The target was the Toprim domain of recombination protein RecR from Brachyspira hyodysenteriae. The site comprised a helical face, the loop leading into it and neighbouring strands.

Target sequence: NKICIVESYPDMLAIEKTEEYNGVYHILGGLISPLKGIGISDIRIKELIERVNNNSIEEIMIAFSASLEADTTASYIYKTLKDNNFNGRITRITYGIS

Starting antibody Fv: VH: QVQLVQSGAEVKKPGSSVKVSCKASGYTFTKYYISWVRQAPGQGLEYLGIIDPKNGGTNYNEKFKGRVTITADKSTSTAYMELSSLRSEDTAVYYCARQPKGYSSTSTDKDVWGQGTMVTVSS VL: DVVMTQSPLSLPVTLGQPASISCRSSQSVDEDFPGNDLYWFQQRPGQSPRRLIYKVSNRDSGVPDRFSGSGSGTDFTLKISRVEAEDVGVYYCMQRQGVTRTFGQGTKLEIK

All structures were modelled, and every outcome reflects a computed assessment of the interface rather than a measured affinity. Numbering is sequential along each chain; H: and L: mark the binder's heavy and light chains, and unprefixed residues are the target's. Each variant was compared with the parent sequence, the best design up to that point.

## Variant 1

The swap was H:glycine 57 to serine in CDR-H2, where the glycine had only grazed Leu35, Leu68 and Glu69. Its predicted effect on binding, judged against the parent sequence, was an improvement, and it was kept. The serine lay against Leu68 and hydrogen-bonded to Glu69, suggesting that a small polar side chain suited this edge of the site.

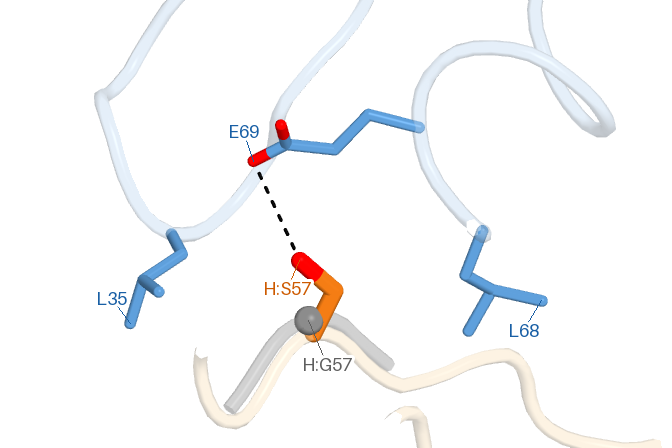
H:glycine 57 to serine, with the old residue gray, the new one orange and target residues Leu35, Leu68 and Glu69 blue. Only one of the repeated predictions is pictured each time, with dashes for its possible hydrogen bonds; the text goes by what most predictions agree on, which may be fewer bonds.

## Variant 2

H:aspartate 52 to phenylalanine was paired with H:serine 57 to phenylalanine. Both old residues had rested on Leu68, the aspartate hydrogen-bonding to its backbone and the serine to Glu69. With these swaps, predicted binding suffered greatly. No reliable pose emerged. Crowding and lost hydrogen bonds were both plausible causes.

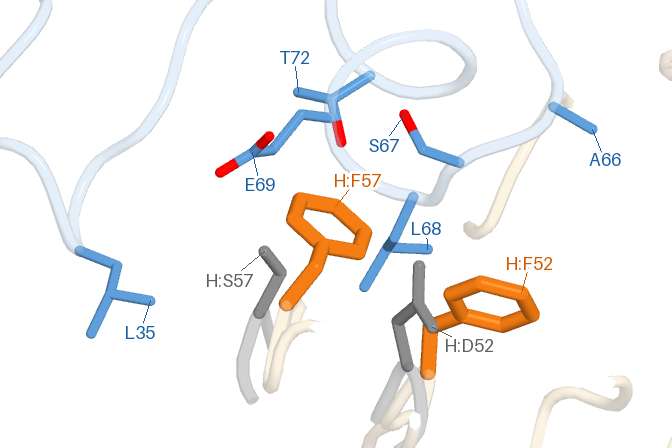
Phenylalanine swaps at H:52 and H:57, laid onto the parent's pose near Ser67, Leu68 and Glu69.

## Variant 3

H:serine 57 to leucine replaced only the residue contacting Leu68 and Glu69. Here the swap sharply lowered predicted binding. The antibody could not be placed with confidence, possibly because this position had room for serine but not for a bulky, nonpolar group.

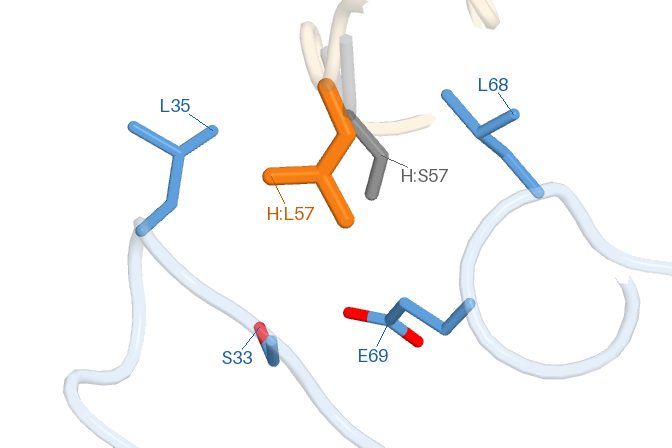
H:serine 57 to leucine, beside Leu35, Leu68 and Glu69.

## Variant 4

The binder was changed by H:isoleucine 51 to phenylalanine and H:threonine 58 to leucine. The isoleucine had made no consistent target contact, and the threonine had brushed Leu68. What followed for modelled binding was impairment. Both new residues merely skimmed Leu68, while H:Asp52 lost its hydrogen bond and H:Tyr33 and L:Val99 lost their packing against Asp71. The added bulk may have displaced CDR-H2.

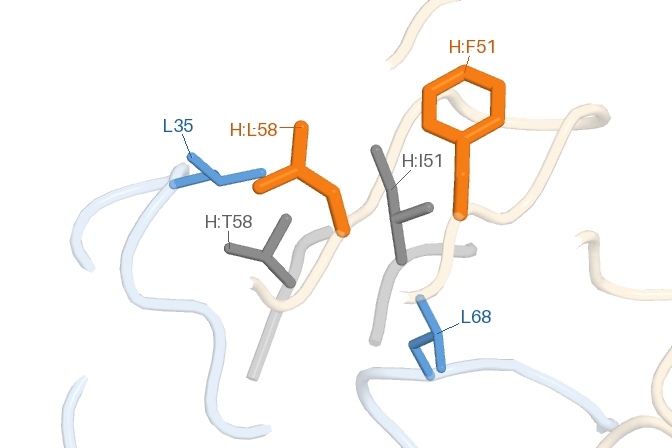
H:isoleucine 51 to phenylalanine and H:threonine 58 to leucine, with Leu35 and Leu68.

## Variant 5

In CDR-L1, L:aspartate 32 to glutamine accompanied L:phenylalanine 33 to arginine. The aspartate had grazed Ile90; the phenylalanine had nestled among Ile62, Ala74, Tyr78 and Ile90. The computed effect on binding was a reduction. Arginine retained only Tyr78, glutamine made glancing contacts, and L:Asp30 stopped packing against Tyr78. A charged group probably suited this hydrophobic patch poorly, although the swaps were not separated.

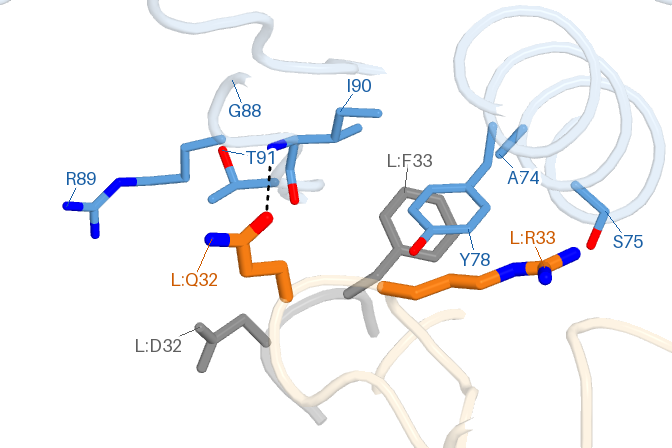
L:aspartate 32 to glutamine and L:phenylalanine 33 to arginine, near Ala74, Tyr78, Arg89 and Ile90.

## Variant 6

H:isoleucine 50 to phenylalanine came with L:asparagine 36 to isoleucine. The old residues had, respectively, leaned on Leu68 and lightly touched Tyr78. As for predicted binding, it suffered. The phenylalanine still met Leu68 and the new isoleucine packed against Tyr78, but H:Asp52 now lay near Glu69. Repulsion between these carboxylates may have outweighed the added packing.

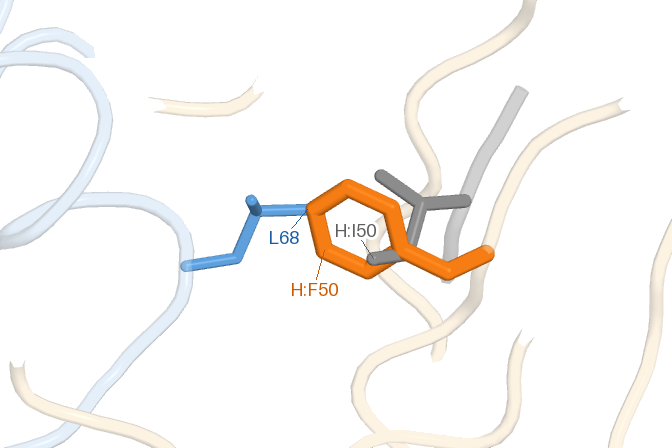
H:isoleucine 50 to phenylalanine, beside Leu68.

## Variant 7

The swaps were H:tyrosine 33 to arginine and H:asparagine 55 to aspartate. The CDR-H1 tyrosine had hydrogen-bonded to Asp71 and the backbone of Ser67 and Leu68, packing against each; the asparagine had skimmed Leu35 and Glu69. Here the pair lowered expected binding. Arginine formed a salt bridge with Asp71, bonded to the Ala66 backbone and still met Leu68. However, H:Asp55 sat near the similarly charged Glu69 and H:Asp52 lost its hydrogen bond, costs that the salt bridge apparently did not repay.

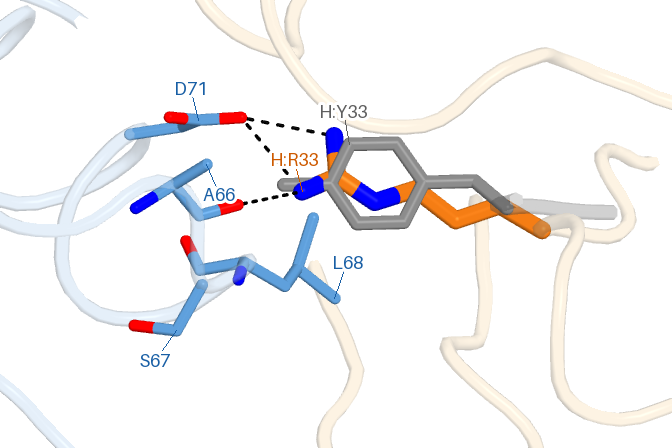
H:tyrosine 33 to arginine, with Ala66, Ser67, Leu68 and Asp71.

## Variant 8

The binder was changed by H:lysine 31 to aspartate and H:isoleucine 50 to proline. The lysine had lacked a stable target contact, whereas the isoleucine had rested on Leu68. What followed for predicted binding was a large enhancement, and both swaps were carried forward.

Proline kept the Leu68 contact, and aspartate found no steady partner. Elsewhere, H:Tyr103 gained packing against Ala74 and a hydrogen bond to the Ser75 backbone, L:Asp32 formed a salt bridge with Arg89, and L:Phe33 left Ala74. The benefit seemed indirect and could not be assigned to either swap.

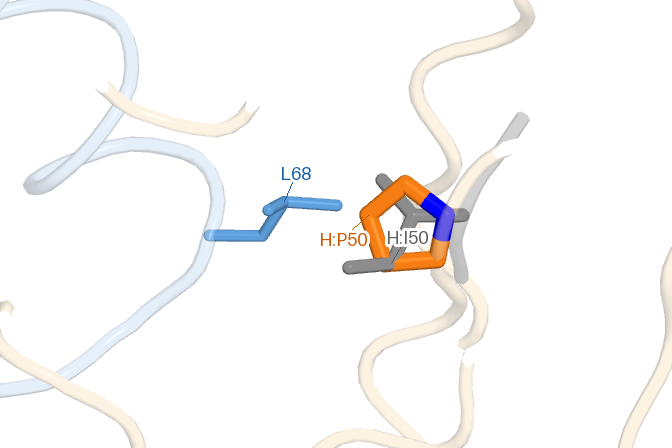
H:isoleucine 50 to proline, beside Leu68.

## Variant 9

H:tyrosine 33 to glutamine replaced the residue packed against and hydrogen-bonded to Ser67, Leu68 and Asp71. The effect on modelled binding was a steep reduction. No dependable pose was found. Glutamine can form hydrogen bonds too, so the tyrosine ring's shape and reach probably mattered.

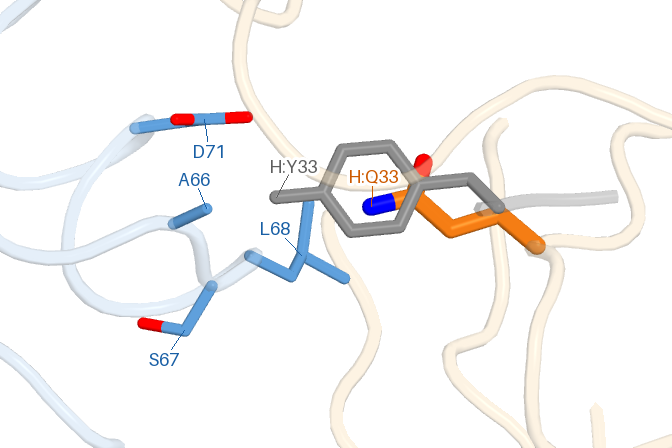
H:tyrosine 33 to glutamine, with Ser67, Leu68 and Asp71.

## Variant 10

The swap was H:tyrosine 103 to glycine in CDR-H3. The tyrosine had lain against Asp71, Ala74 and Arg92 and hydrogen-bonded to the backbone of Asp71 and Ser75. With this swap, predicted binding suffered. Glycine only brushed the target, and both the H:Gly102 backbone bond to Thr94 and the L:Asp32 salt bridge disappeared, although L:Phe33 reached Ile62. The ring may have steadied its loop.

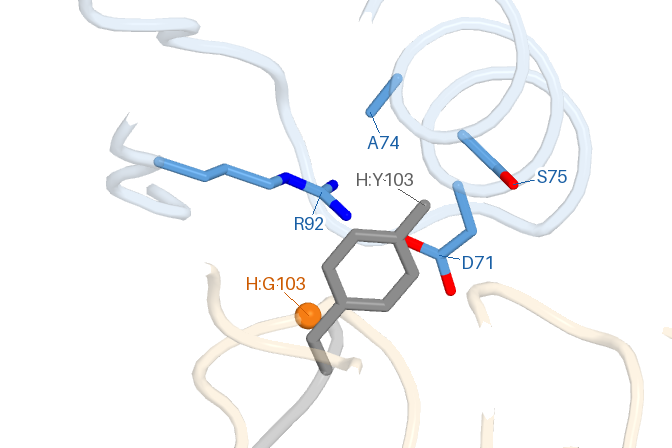
H:tyrosine 103 to glycine, with Asp71, Ala74, Ser75 and Arg92.

## Variant 11

L:phenylalanine 33 to tryptophan altered a residue then contacting Tyr78, Ile90 and Thr91. Here the swap raised predicted binding and entered the parent sequence. Tryptophan kept those contacts and added Ile62, Ala74 and Arg92. Its larger ring probably filled the patch more completely, outweighing the loss of the salt bridge between L:Asp32 and Arg89.

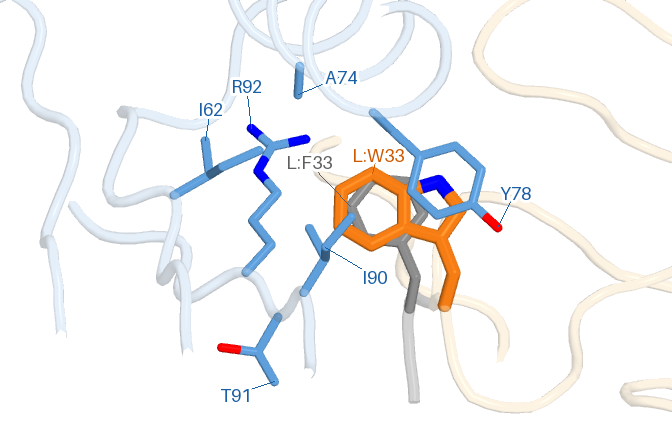
L:phenylalanine 33 to tryptophan, among Ile62, Ala74, Tyr78, Ile90, Thr91 and Arg92.

## Variant 12

The binder was changed by H:tyrosine 103 to arginine, at the position engaging Asp71, Ala74, Ser75 and Arg92. What followed for computed binding was severe impairment. Arginine made no lasting target contact. Its flexible, positive side chain was perhaps a poor substitute for a ring beside Arg92.

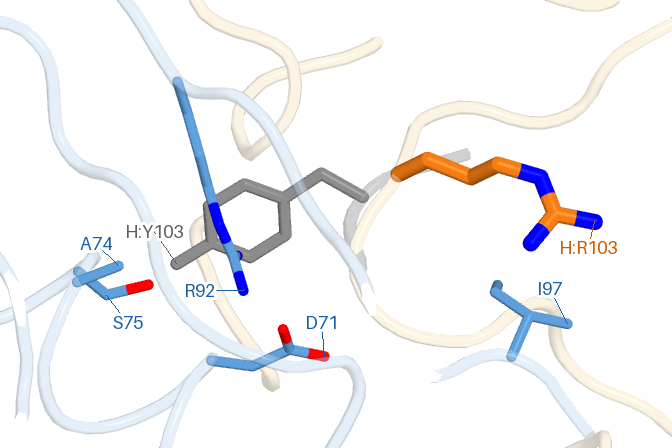
H:tyrosine 103 to arginine, with Asp71, Ala74, Ser75 and Arg92.

## Variant 13

H:tyrosine 103 to glycine recurred, now alongside L:Trp33; the tyrosine had the same contacts as before. The predicted effect on binding was again a reduction. Glycine held no stable contact, and the larger light-chain ring apparently could not make up for the missing tyrosine.

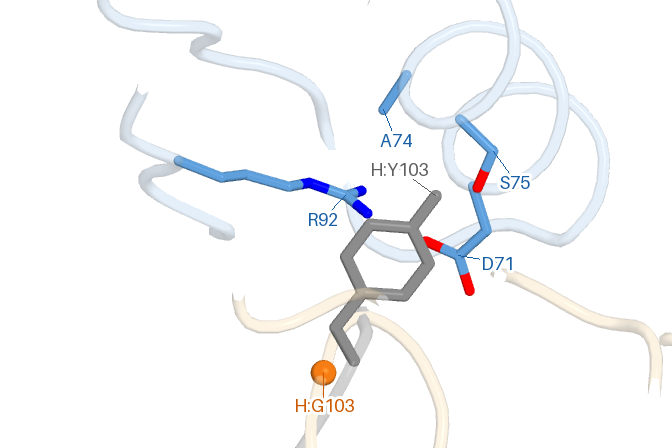
H:tyrosine 103 to glycine, near Asp71, Ala74, Ser75 and Arg92.

## Variant 14

H:aspartate 52 to phenylalanine was combined with H:asparagine 59 to glutamine. The aspartate had packed against Leu68 and bonded to its backbone; the asparagine had grazed Leu68 and Thr72. With this pair, expected binding suffered heavily. The pose was uncertain. Phenylalanine could not supply the aspartate's hydrogen bond, a plausible cause shared with variant 2, but it was never tested alone.

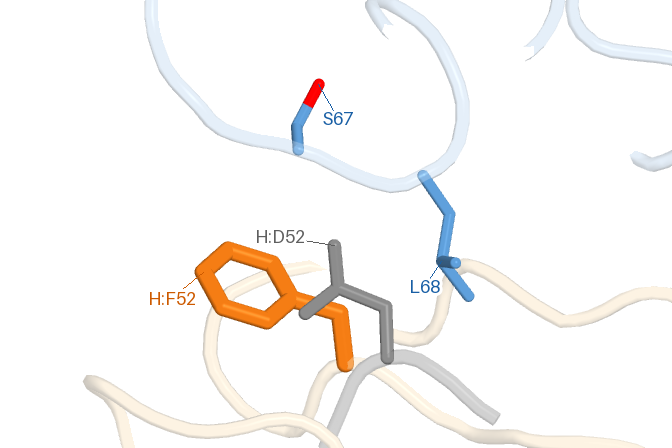
H:aspartate 52 to phenylalanine, beside Ser67 and Leu68.

## Variant 15

H:serine 105 to aspartate accompanied L:tryptophan 33 to phenylalanine. The serine had no regular target partner, while the tryptophan had covered the patch around Tyr78 and Ile90. Here the swaps greatly lowered predicted binding. Phenylalanine lost Thr91, aspartate made no steady contact, and H:Gly102 lost its bond to Thr94, although H:Tyr103 gained one to Ser75. The drop exceeded the gain in variant 11, hinting that the aspartate also contributed.

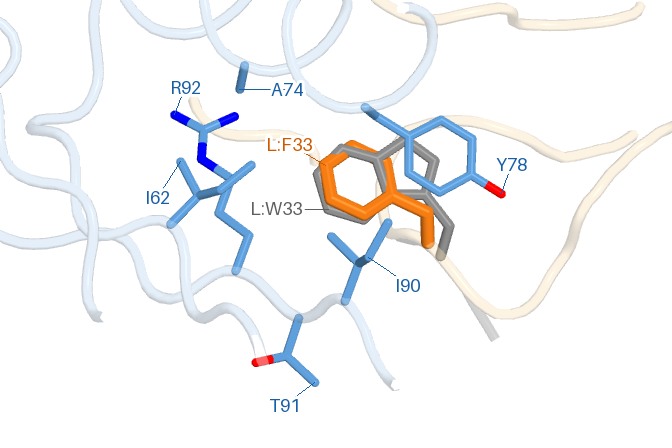
L:tryptophan 33 to phenylalanine, with Ile62, Tyr78, Ile90 and Thr91.

## Variant 16

The binder was changed by L:glycine 98 to leucine in CDR-L3, where the glycine had scarcely reached Ser75. What followed for modelled binding was impairment. Leucine packed against Asp71, Ala74 and Ser75, and H:Asn59 and L:Val99 gained contacts with Thr72. However, H:Tyr103 lost its hold on Asp71 and H:Gly102 its bond to Thr94, suggesting that leucine competed with CDR-H3 for the same surface.

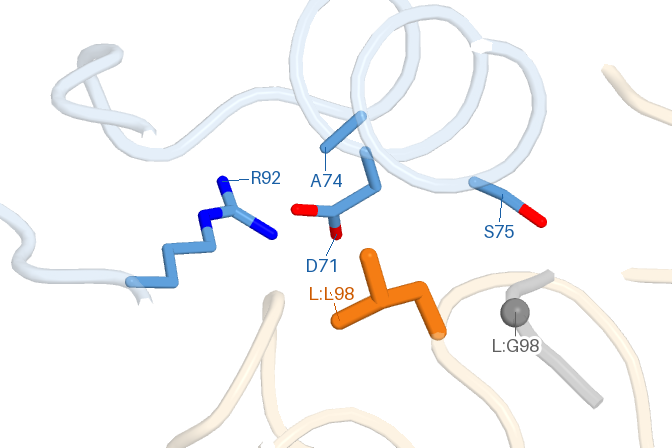
L:glycine 98 to leucine, with Asp71, Ala74, Ser75 and Arg92.

## Final design and target preferences

The best design was variant 11, carrying H:Asp31, H:Pro50, H:Ser57 and L:Trp33. Its interface was modelled with confidence, and its predicted binding was far better than that of the start.

Final sequence: VH: QVQLVQSGAEVKKPGSSVKVSCKASGYTFTDYYISWVRQAPGQGLEYLGPIDPKNGSTNYNEKFKGRVTITADKSTSTAYMELSSLRSEDTAVYYCARQPKGYSSTSTDKDVWGQGTMVTVSS VL: DVVMTQSPLSLPVTLGQPASISCRSSQSVDEDWPGNDLYWFQQRPGQSPRRLIYKVSNRDSGVPDRFSGSGSGTDFTLKISRVEAEDVGVYYCMQRQGVTRTFGQGTKLEIK

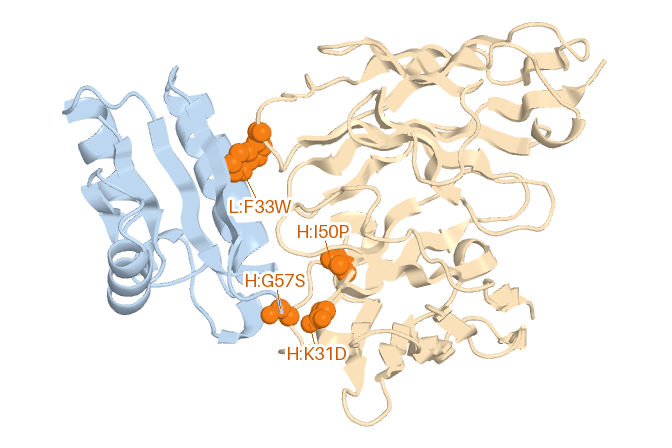
The final complex, with the target pale blue, the binder pale orange and side chains that differ from the start as orange spheres.

The predictions favored an interface built on aromatic side chains: H:Tyr33 packing and hydrogen-bonding at Ser67, Leu68 and Asp71, H:Tyr103 between the helix and Arg92, and L:Trp33 over the hydrophobic patch around Tyr78 and Ile90. Around Leu68 they favored compact residues, namely the polar H:Asp52 and H:Ser57, and also H:Pro50, which was tested only with H:Asp31. They disfavored bulky swaps in CDR-H2, leucine at L:98 and the loss of any of these rings, even to an arginine that formed a salt bridge. Variants that brought negative charge near Glu69 also fared worse, though only paired swaps showed this.